Interviewer: The target is the bacterial ribonuclease VapC: MTGVPAGLYLADTSAIARVRHEPVRAELTRLGKAGLLATCVVVDLEVLYSARTPAEYARTAALRAAGFVDLPPTPEIARRAREIQAMLARRSQHRAAGCPDILTAAIAEHYGAIVLHYDSDFDHIAAVSGLQTRWVVPRGSIS

The starting nanobody, numbered sequentially along its chain, is: DVQLVESGGGLVQPGGSLRLSCAASESLFNFILMAWYRQGPGEQRELVAVISIQGRTWYADSVKGRFTISRDNAKNMVYLLMSNLRPEDTAVYYCNRLDEEPWGQGTQVTVSS

Folding the sequences together gives this model.
């Protein structure tokens, strides 16, 4: 095993976007101090898309590059993402999880990471895959 | 209370090296990310380098390959090793926990022939 620590949490955009809520910030801080936070290209692009200025974009990119372990995509991940959507389709659920969520899930599954989220789409994906997921704070405790 | 003390600046010729130090109070050193910033004459403060508590780093393109950030968690110290210095590196250098007050006094680096 080279380059990717065990026990990582891939922090989905749905969790990052809610960091203004103190319980979410506390959980992300706890995991970050332990060195357990991960990201991937999908989450990076979604988070950075929300930057309002070039300066904000650059600062956010620097913070993420230093603060998160990057989980790179592979051809196997791409094949797995297609399989996951197909399995959702057999349950008439392929429209319940969008492309970014499926790609994030396939990456997390491949590396054995837990998706840390606030988005029920990951429950649907976990039902048809080996994905481990965790609500960053209890569902319904924040908006 | 938050205290940051930068040191190690000075006058150096182009191509020279300096090692900056940042002593942080114990309450500050619990932060995941620490950074060096610099502010040149008449310029806005800009981010130079970032280091996580686990040692992961980021560098601005203007200093990549020449500067090295490091930290000693046991001593509550953050360092910036600056090599192959250029006149445009002239600035007051500050360390901090990413855009938060208070700021220290900084340490002046002047690169001049």
């Amino acid at each position: 095993m080279t380059g990717v620590p065990a026990g990582l949490y891939l922090a989905d955009t749905s969790a990052i976007a809610r960091v203004r809520h103190e319980p979410v910030r506390a959980e992300l801080t706890r995991l970050g101090k332990a060195g357990l936070l991960a990201t991937c290209v999908v989450v990076d692009l979604e988070v950075l898309y929300s930057a309002r200025t070039p300066a904000e974009y650059a600062r956010t990119a620097a913070l993420r590059a230093a603060g998160f372990v990057d989980l790179p995509p592979t051809p196997e991940i791409a094949r797995r993402a297609r399989e996951i959507q197909a399995m959702l389709a057999r349950r008439s659920q392929h429209r319940a999880a969008g492309c970014p969520d499926i790609l994030t899930a396939a990456i997390a599954e491949h590396y054995g990471a837990i998706v840390l989220h606030y988005d029920s789409d990951f429950d649907h994906i976990a039902a048809v895959s080996g994905l481990q997921t965790r609500w960053v704070v209890p569902r319904g405790s924040i908006s | 209370d938050v205290q940051l003390v930068e040191s190690g600046g000075g006058l150096v010729q182009p191509g020279g090296s300096l090692r900056l130090s940042c002593a942080a109070s114990e309450s500050l050193f619990n932060f995941i990310l620490m950074a060096w910033y610099r502010q040149g004459p008449g310029e806005q403060r800009e981010l130079v380098a970032v280091i996580s508590i686990q040692g992961r780093t980021w560098y601005a393109d203007s200093v990549k390959g020449r500067f090295t950030i490091s930290r000693d968690n046991a001593k509550n110290m953050v360092y910036l090793l600056m090599s192959n210095l250029r006149p445009e590196d002239t600035a007051v250098y500050y360390c901090n926990r990413l855009d938060e007050e208070p700021w220290g006094q900084g340490t002046q680096v002047t690169v001049s022939s």

Designer: Every structure and outcome here is a computational prediction, unconfirmed by experiment.

Interviewer: Take the binder's isoleucine 53 to leucine, in CDR2. Is binding up, down or flat?

Designer: Predicted binding is sharply up, and this mutant becomes the baseline. Both side chains rest against target Lys33, so the contacts don't explain the gain. Leucine's shape may fit the lysine's hydrocarbon stem better.

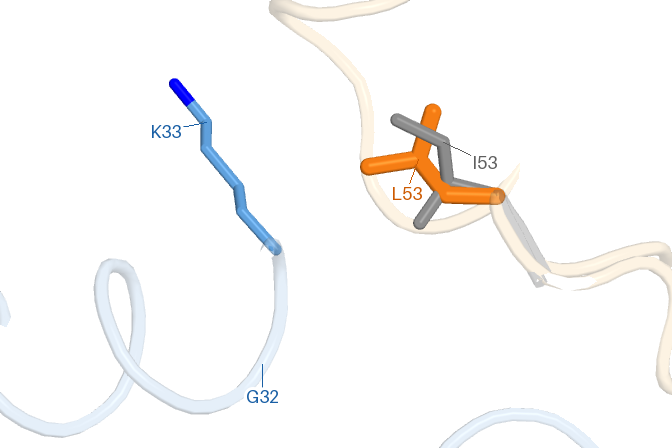
Isoleucine 53 to leucine, with the old side chain gray, the new one orange, and target Gly32 and Lys33 blue. In every panel, a dashed line is a polar contact in that particular model; the discussion ignores those that don't recur across predictions.

Interviewer: What happens to affinity with arginine 56 to threonine, also in CDR2?

Designer: Predicted affinity falls. Arginine stretches across target Ala66, Phe68 and Val69, while the shorter threonine reaches only Ala66.

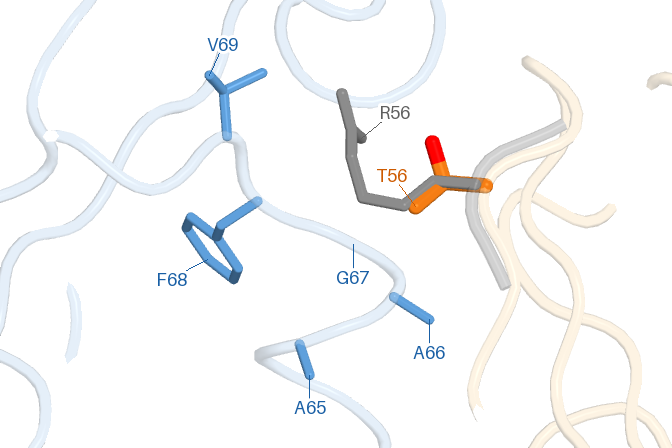
Arginine 56 to threonine, near target Ala66, Phe68 and Val69.

Interviewer: Does arginine 56 to valine leave binding intact?

Designer: No, it badly impairs modelled binding, so arginine stays. Valine also keeps only target Ala66. Since polar and nonpolar short residues both lose, reach probably matters.

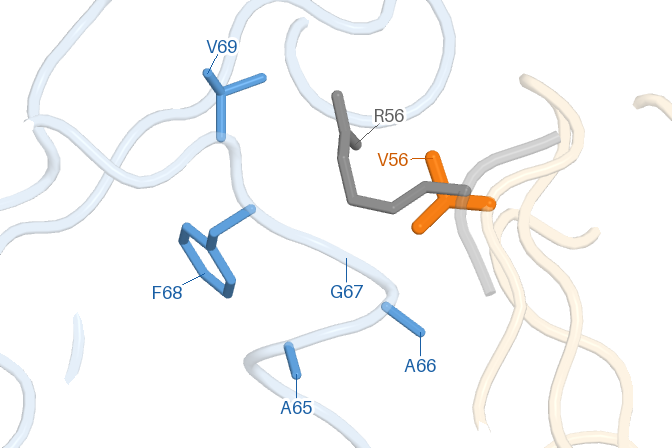
Arginine 56 to valine, near target Ala66, Phe68 and Val69.

Interviewer: With isoleucine 32 to tryptophan, in CDR1, is binding increased, decreased or unchanged?

Designer: Greatly increased in the prediction, giving a new baseline. Isoleucine touches target Thr29, Gly32 and Lys33. Tryptophan gives up Thr29 here, but its broad ring adds Leu37, Gly67 and Phe68, and it hydrogen-bonds to the Gly32 backbone. Binder Asn30 also gains a backbone hydrogen bond with target Lys33.

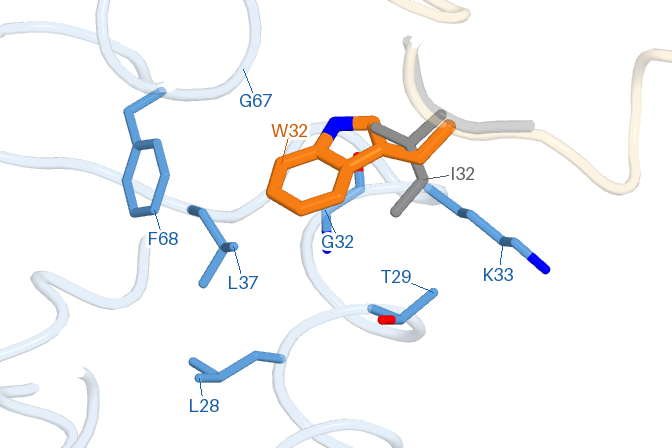
Isoleucine 32 to tryptophan, among target Thr29, Gly32, Lys33, Leu37, Gly67 and Phe68.

Interviewer: What would you expect from asparagine 30 to aspartate, in CDR1?

Designer: I would expect weaker binding, so the baseline stands. The backbone hydrogen bond with target Lys33 gives way to a salt bridge, and the binder's framework Leu47 loses contact with target Arg59. The charge pair may not repay those losses.

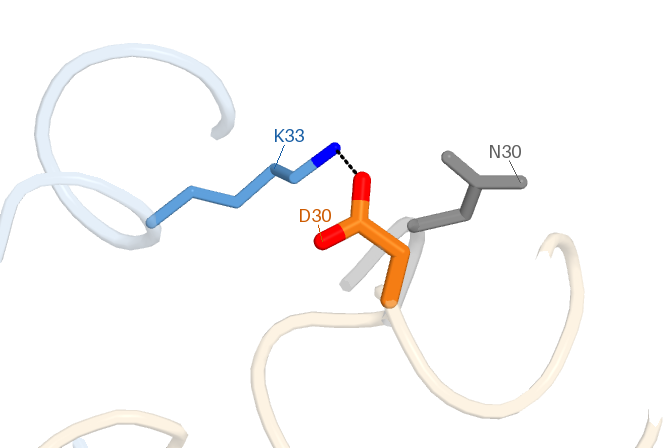
Asparagine 30 to aspartate, beside target Lys33.

Interviewer: Serine 52 to methionine with leucine 53 to aspartate, both in CDR2: up, down or flat?

Designer: Far down, by prediction. In the baseline, Ser52 hydrogen-bonds to the backbone of target Ala66, and Leu53 lies against target Lys33. The mutant cannot be placed reliably on the target, and neither swap can be blamed alone.

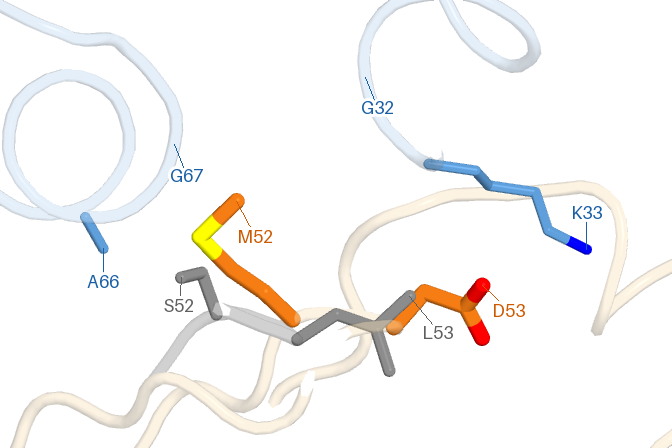
Serine 52 to methionine and leucine 53 to aspartate, near target Lys33 and Ala66.

Interviewer: What happens to affinity with just serine 52 to leucine?

Designer: Computed affinity falls steeply, again without a trustworthy binding arrangement, so serine stays. Leucine has no hydroxyl to offer the backbone of target Ala66 and, like methionine, may be too bulky here.

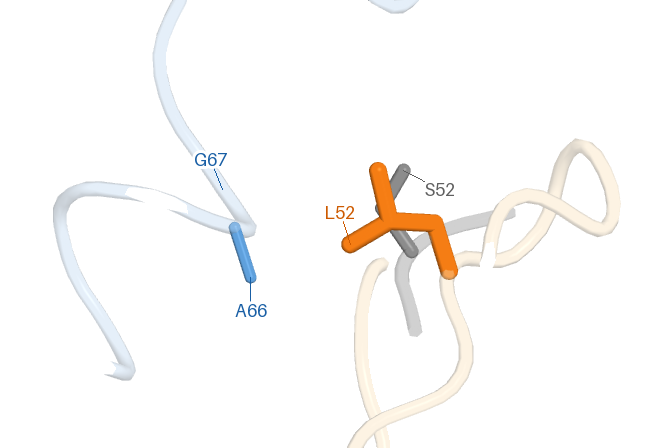
Serine 52 to leucine, near target Ala66 and Gly67.

Interviewer: Does phenylalanine 29 to tyrosine, together with asparagine 30 to aspartate, leave binding intact?

Designer: Yes, it improves predicted binding, and both CDR1 swaps join the baseline. Neither aromatic residue at 29 touches the target consistently. Asp30 keeps the backbone hydrogen bond with target Lys33, while binder Trp32 loses target Phe68. Since aspartate alone is unfavorable, tyrosine appears to make the difference, perhaps by shaping the loop, though the contacts don't show how.

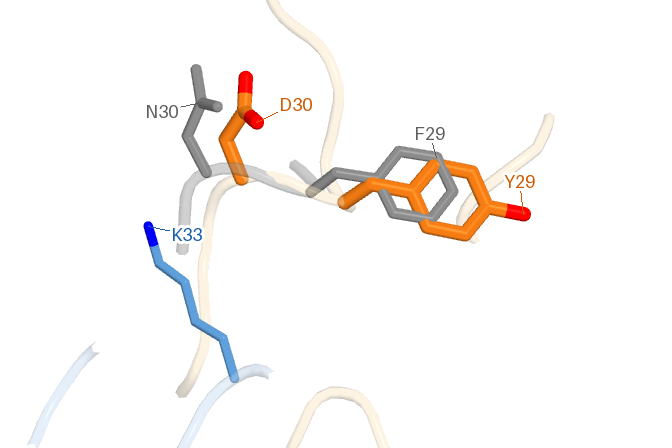
Phenylalanine 29 to tyrosine and asparagine 30 to aspartate, with target Lys33.

Interviewer: How would you classify leucine 53 to arginine combined with leucine 98 to valine, in CDR3?

Designer: Predicted binding is decreased, so neither is kept. Arg53 still lies against target Lys33 and adds a hydrogen bond to its backbone, while Val98 still meets target Leu63. Other contacts appear, but binder Leu33 loses target Leu63, and binder Ser52 loses its bond to target Ala66. This mutant cannot separate the two swaps.

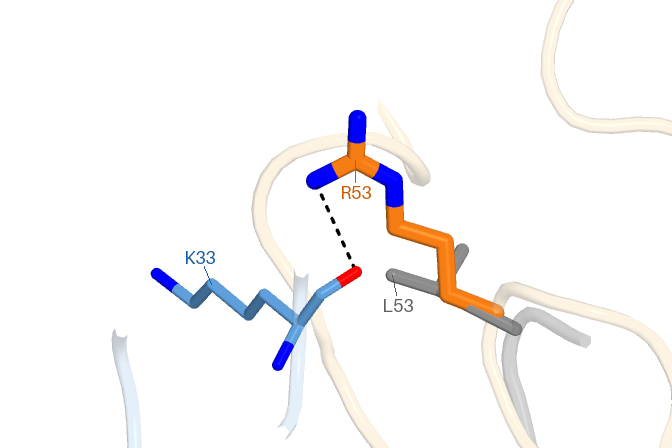
Leucine 53 to arginine, beside target Lys33.

Interviewer: Aspartate 99 to tyrosine, in CDR3: up, down or flat?

Designer: Down, in the prediction. Aspartate only grazes target Arg59 and Leu63, whereas tyrosine presses against both and hydrogen-bonds to the Arg59 backbone. Yet binder Leu33 and Ser52 lose those same contacts again, suggesting that the ring nudges the rest of the interface out of place.

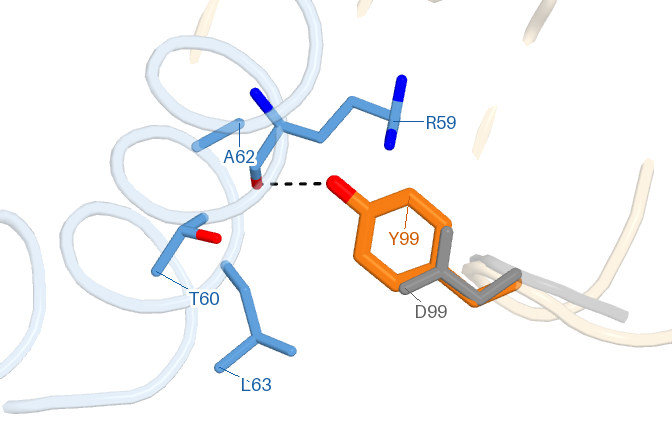
Aspartate 99 to tyrosine, near target Arg59 and Leu63.

Interviewer: What happens to affinity with leucine 98 to valine alone?

Designer: Modelled affinity falls, so leucine stays. Either residue touches target Leu63. Binder Trp32, Val50 and Arg56 pick up target Phe68, Leu63 and Val69, respectively, but the Ser52 hydrogen bond disappears. That bond may matter more than the added packing.

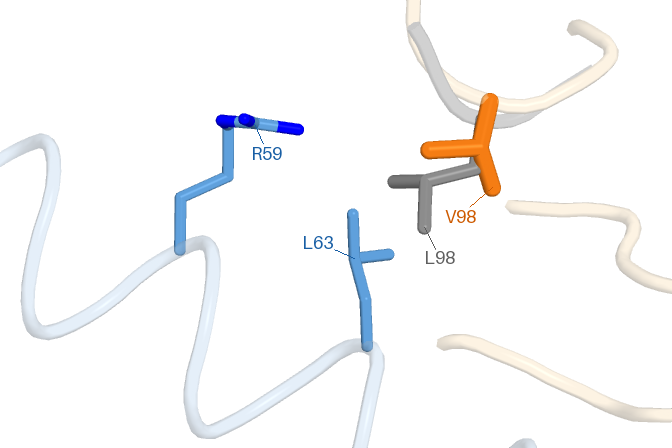
Leucine 98 to valine, near target Arg59 and Leu63.

Interviewer: Does tryptophan 32 to phenylalanine leave binding intact?

Designer: No, it severely impairs predicted binding. Phenylalanine keeps target Gly32, Lys33 and Gly67 but loses Thr29 and Leu37, both of which tryptophan reaches in this baseline. It has no ring NH, and the hydrogen bond to Gly32 goes too. Being aromatic seems insufficient.

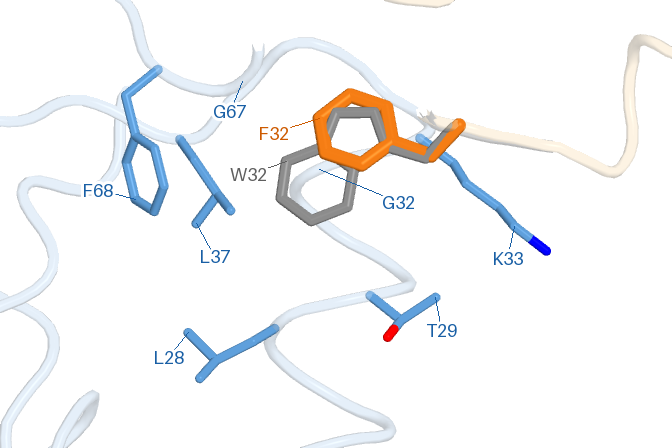
Tryptophan 32 to phenylalanine, among target Thr29, Gly32, Lys33, Leu37 and Gly67.

Interviewer: Classify threonine 57 to arginine, in CDR2: increased, decreased or unchanged?

Designer: Computed binding is essentially unchanged, and the baseline keeps threonine. It only brushes target Ala65 and Ala66, and arginine finds no lasting contact, so there seems little to gain or lose.

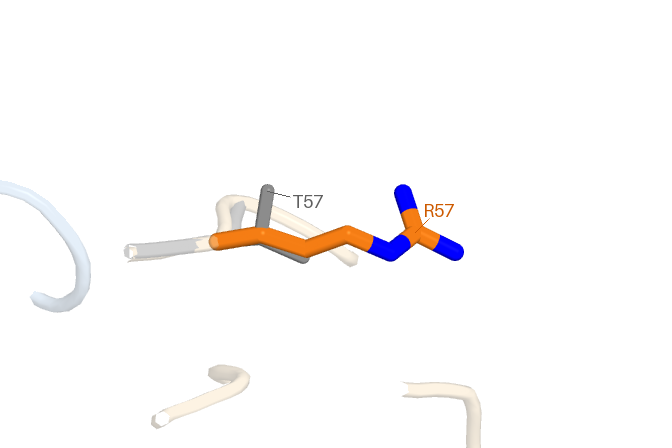
Threonine 57 to arginine, with no target residue close enough to draw.

Interviewer: What would you expect from leucine 33 to methionine, in CDR1, with glutamine 54 to tryptophan, in CDR2?

Designer: Much weaker predicted binding, with no dependable placement on the target. Leu33 normally sits against target Leu63 and Ala66, while Gln54 touches target Gly35 and hydrogen-bonds to the Lys33 backbone. Disturbing either could be responsible, and both swaps are dropped.

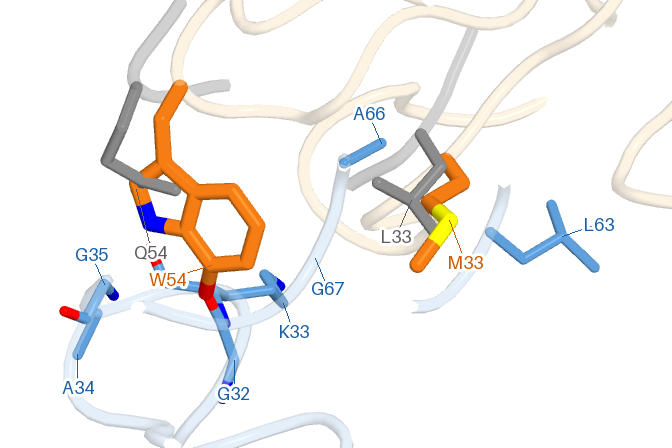
Leucine 33 to methionine and glutamine 54 to tryptophan, near target Lys33, Gly35, Leu63 and Ala66.

Interviewer: Arginine 56 to tyrosine: up, down or flat?

Designer: Down, as modelled. In this baseline, arginine touches target Ala66 and Phe68 and hydrogen-bonds to the Phe68 backbone. Tyrosine meets Ala66 and Val69 but misses Phe68, as threonine and valine do. Bulk apparently cannot replace a long, flexible hydrogen-bond donor.

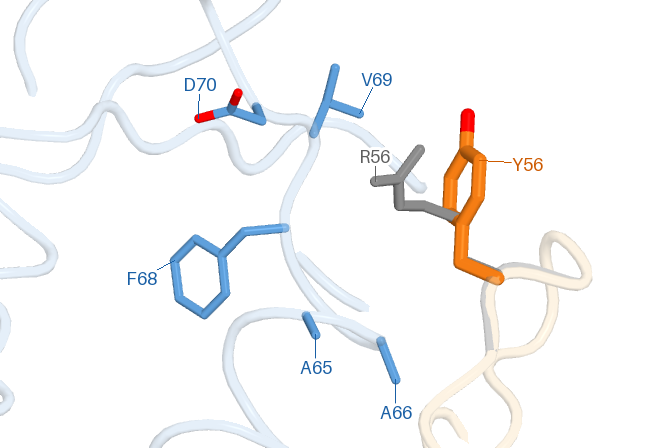
Arginine 56 to tyrosine, near target Ala66, Phe68 and Val69.

Interviewer: What happens to affinity on reverting tryptophan 32 to isoleucine?

Designer: Predicted affinity falls sharply. Isoleucine retains target Thr29, Gly32 and Lys33 but loses Leu37, Gly67 and the bond to Gly32. Binder Asp30 and Ser52 also lose their hydrogen bonds, so tryptophan may help seat both loops.

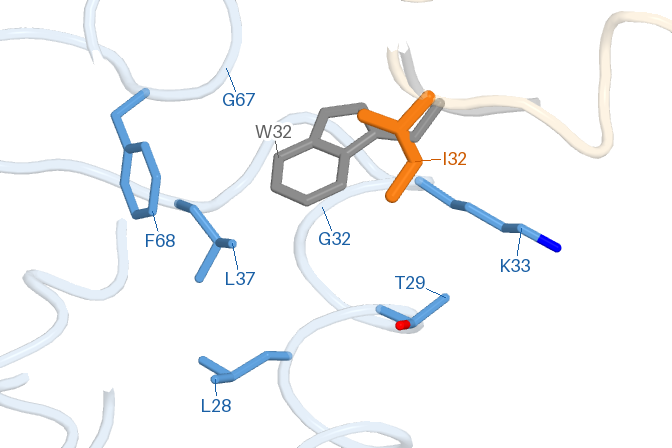
Tryptophan 32 to isoleucine, among target Thr29, Gly32, Lys33, Leu37 and Gly67.

Interviewer: Which design comes out best overall?

Designer: The one combining phenylalanine 29 to tyrosine, asparagine 30 to aspartate, isoleucine 32 to tryptophan and isoleucine 53 to leucine. It has a confidently modelled interface and is predicted to bind far better than the start: DVQLVESGGGLVQPGGSLRLSCAASESLYDFWLMAWYRQGPGEQRELVAVISLQGRTWYADSVKGRFTISRDNAKNMVYLLMSNLRPEDTAVYYCNRLDEEPWGQGTQVTVSS

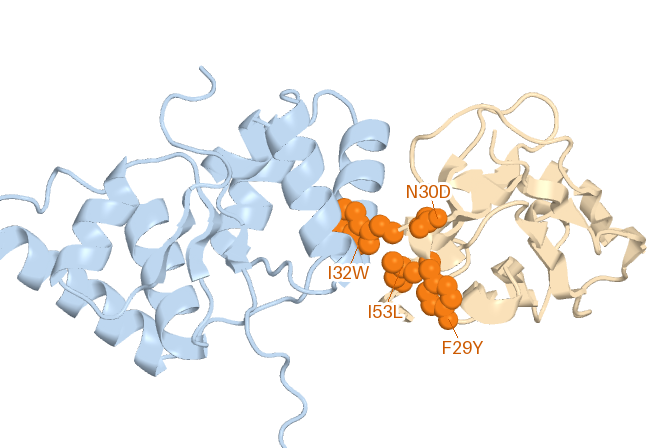
The final complex, with the target pale blue, the binder pale orange and the changed side chains as orange spheres.

Interviewer: What does this target want from a binder?

Designer: The predictions favor nonpolar packing combined with hydrogen bonds to the target's backbone. Binder Trp32, Ser52, Gln54 and Arg56 bond to target Gly32, Ala66, Lys33 and Phe68, respectively. That suggests a large ring with a donor at 32, a small hydroxyl at 52 and a long donor at 56; Gln54 is never changed alone.

They also favor leucines at binder positions 53 and 98, against target Lys33 and Leu63, and Tyr29 alongside Asp30. They disfavor shrinking 32, 56 or 98, enlarging 52, and adding contacts at the cost of the Ser52 hydrogen bond.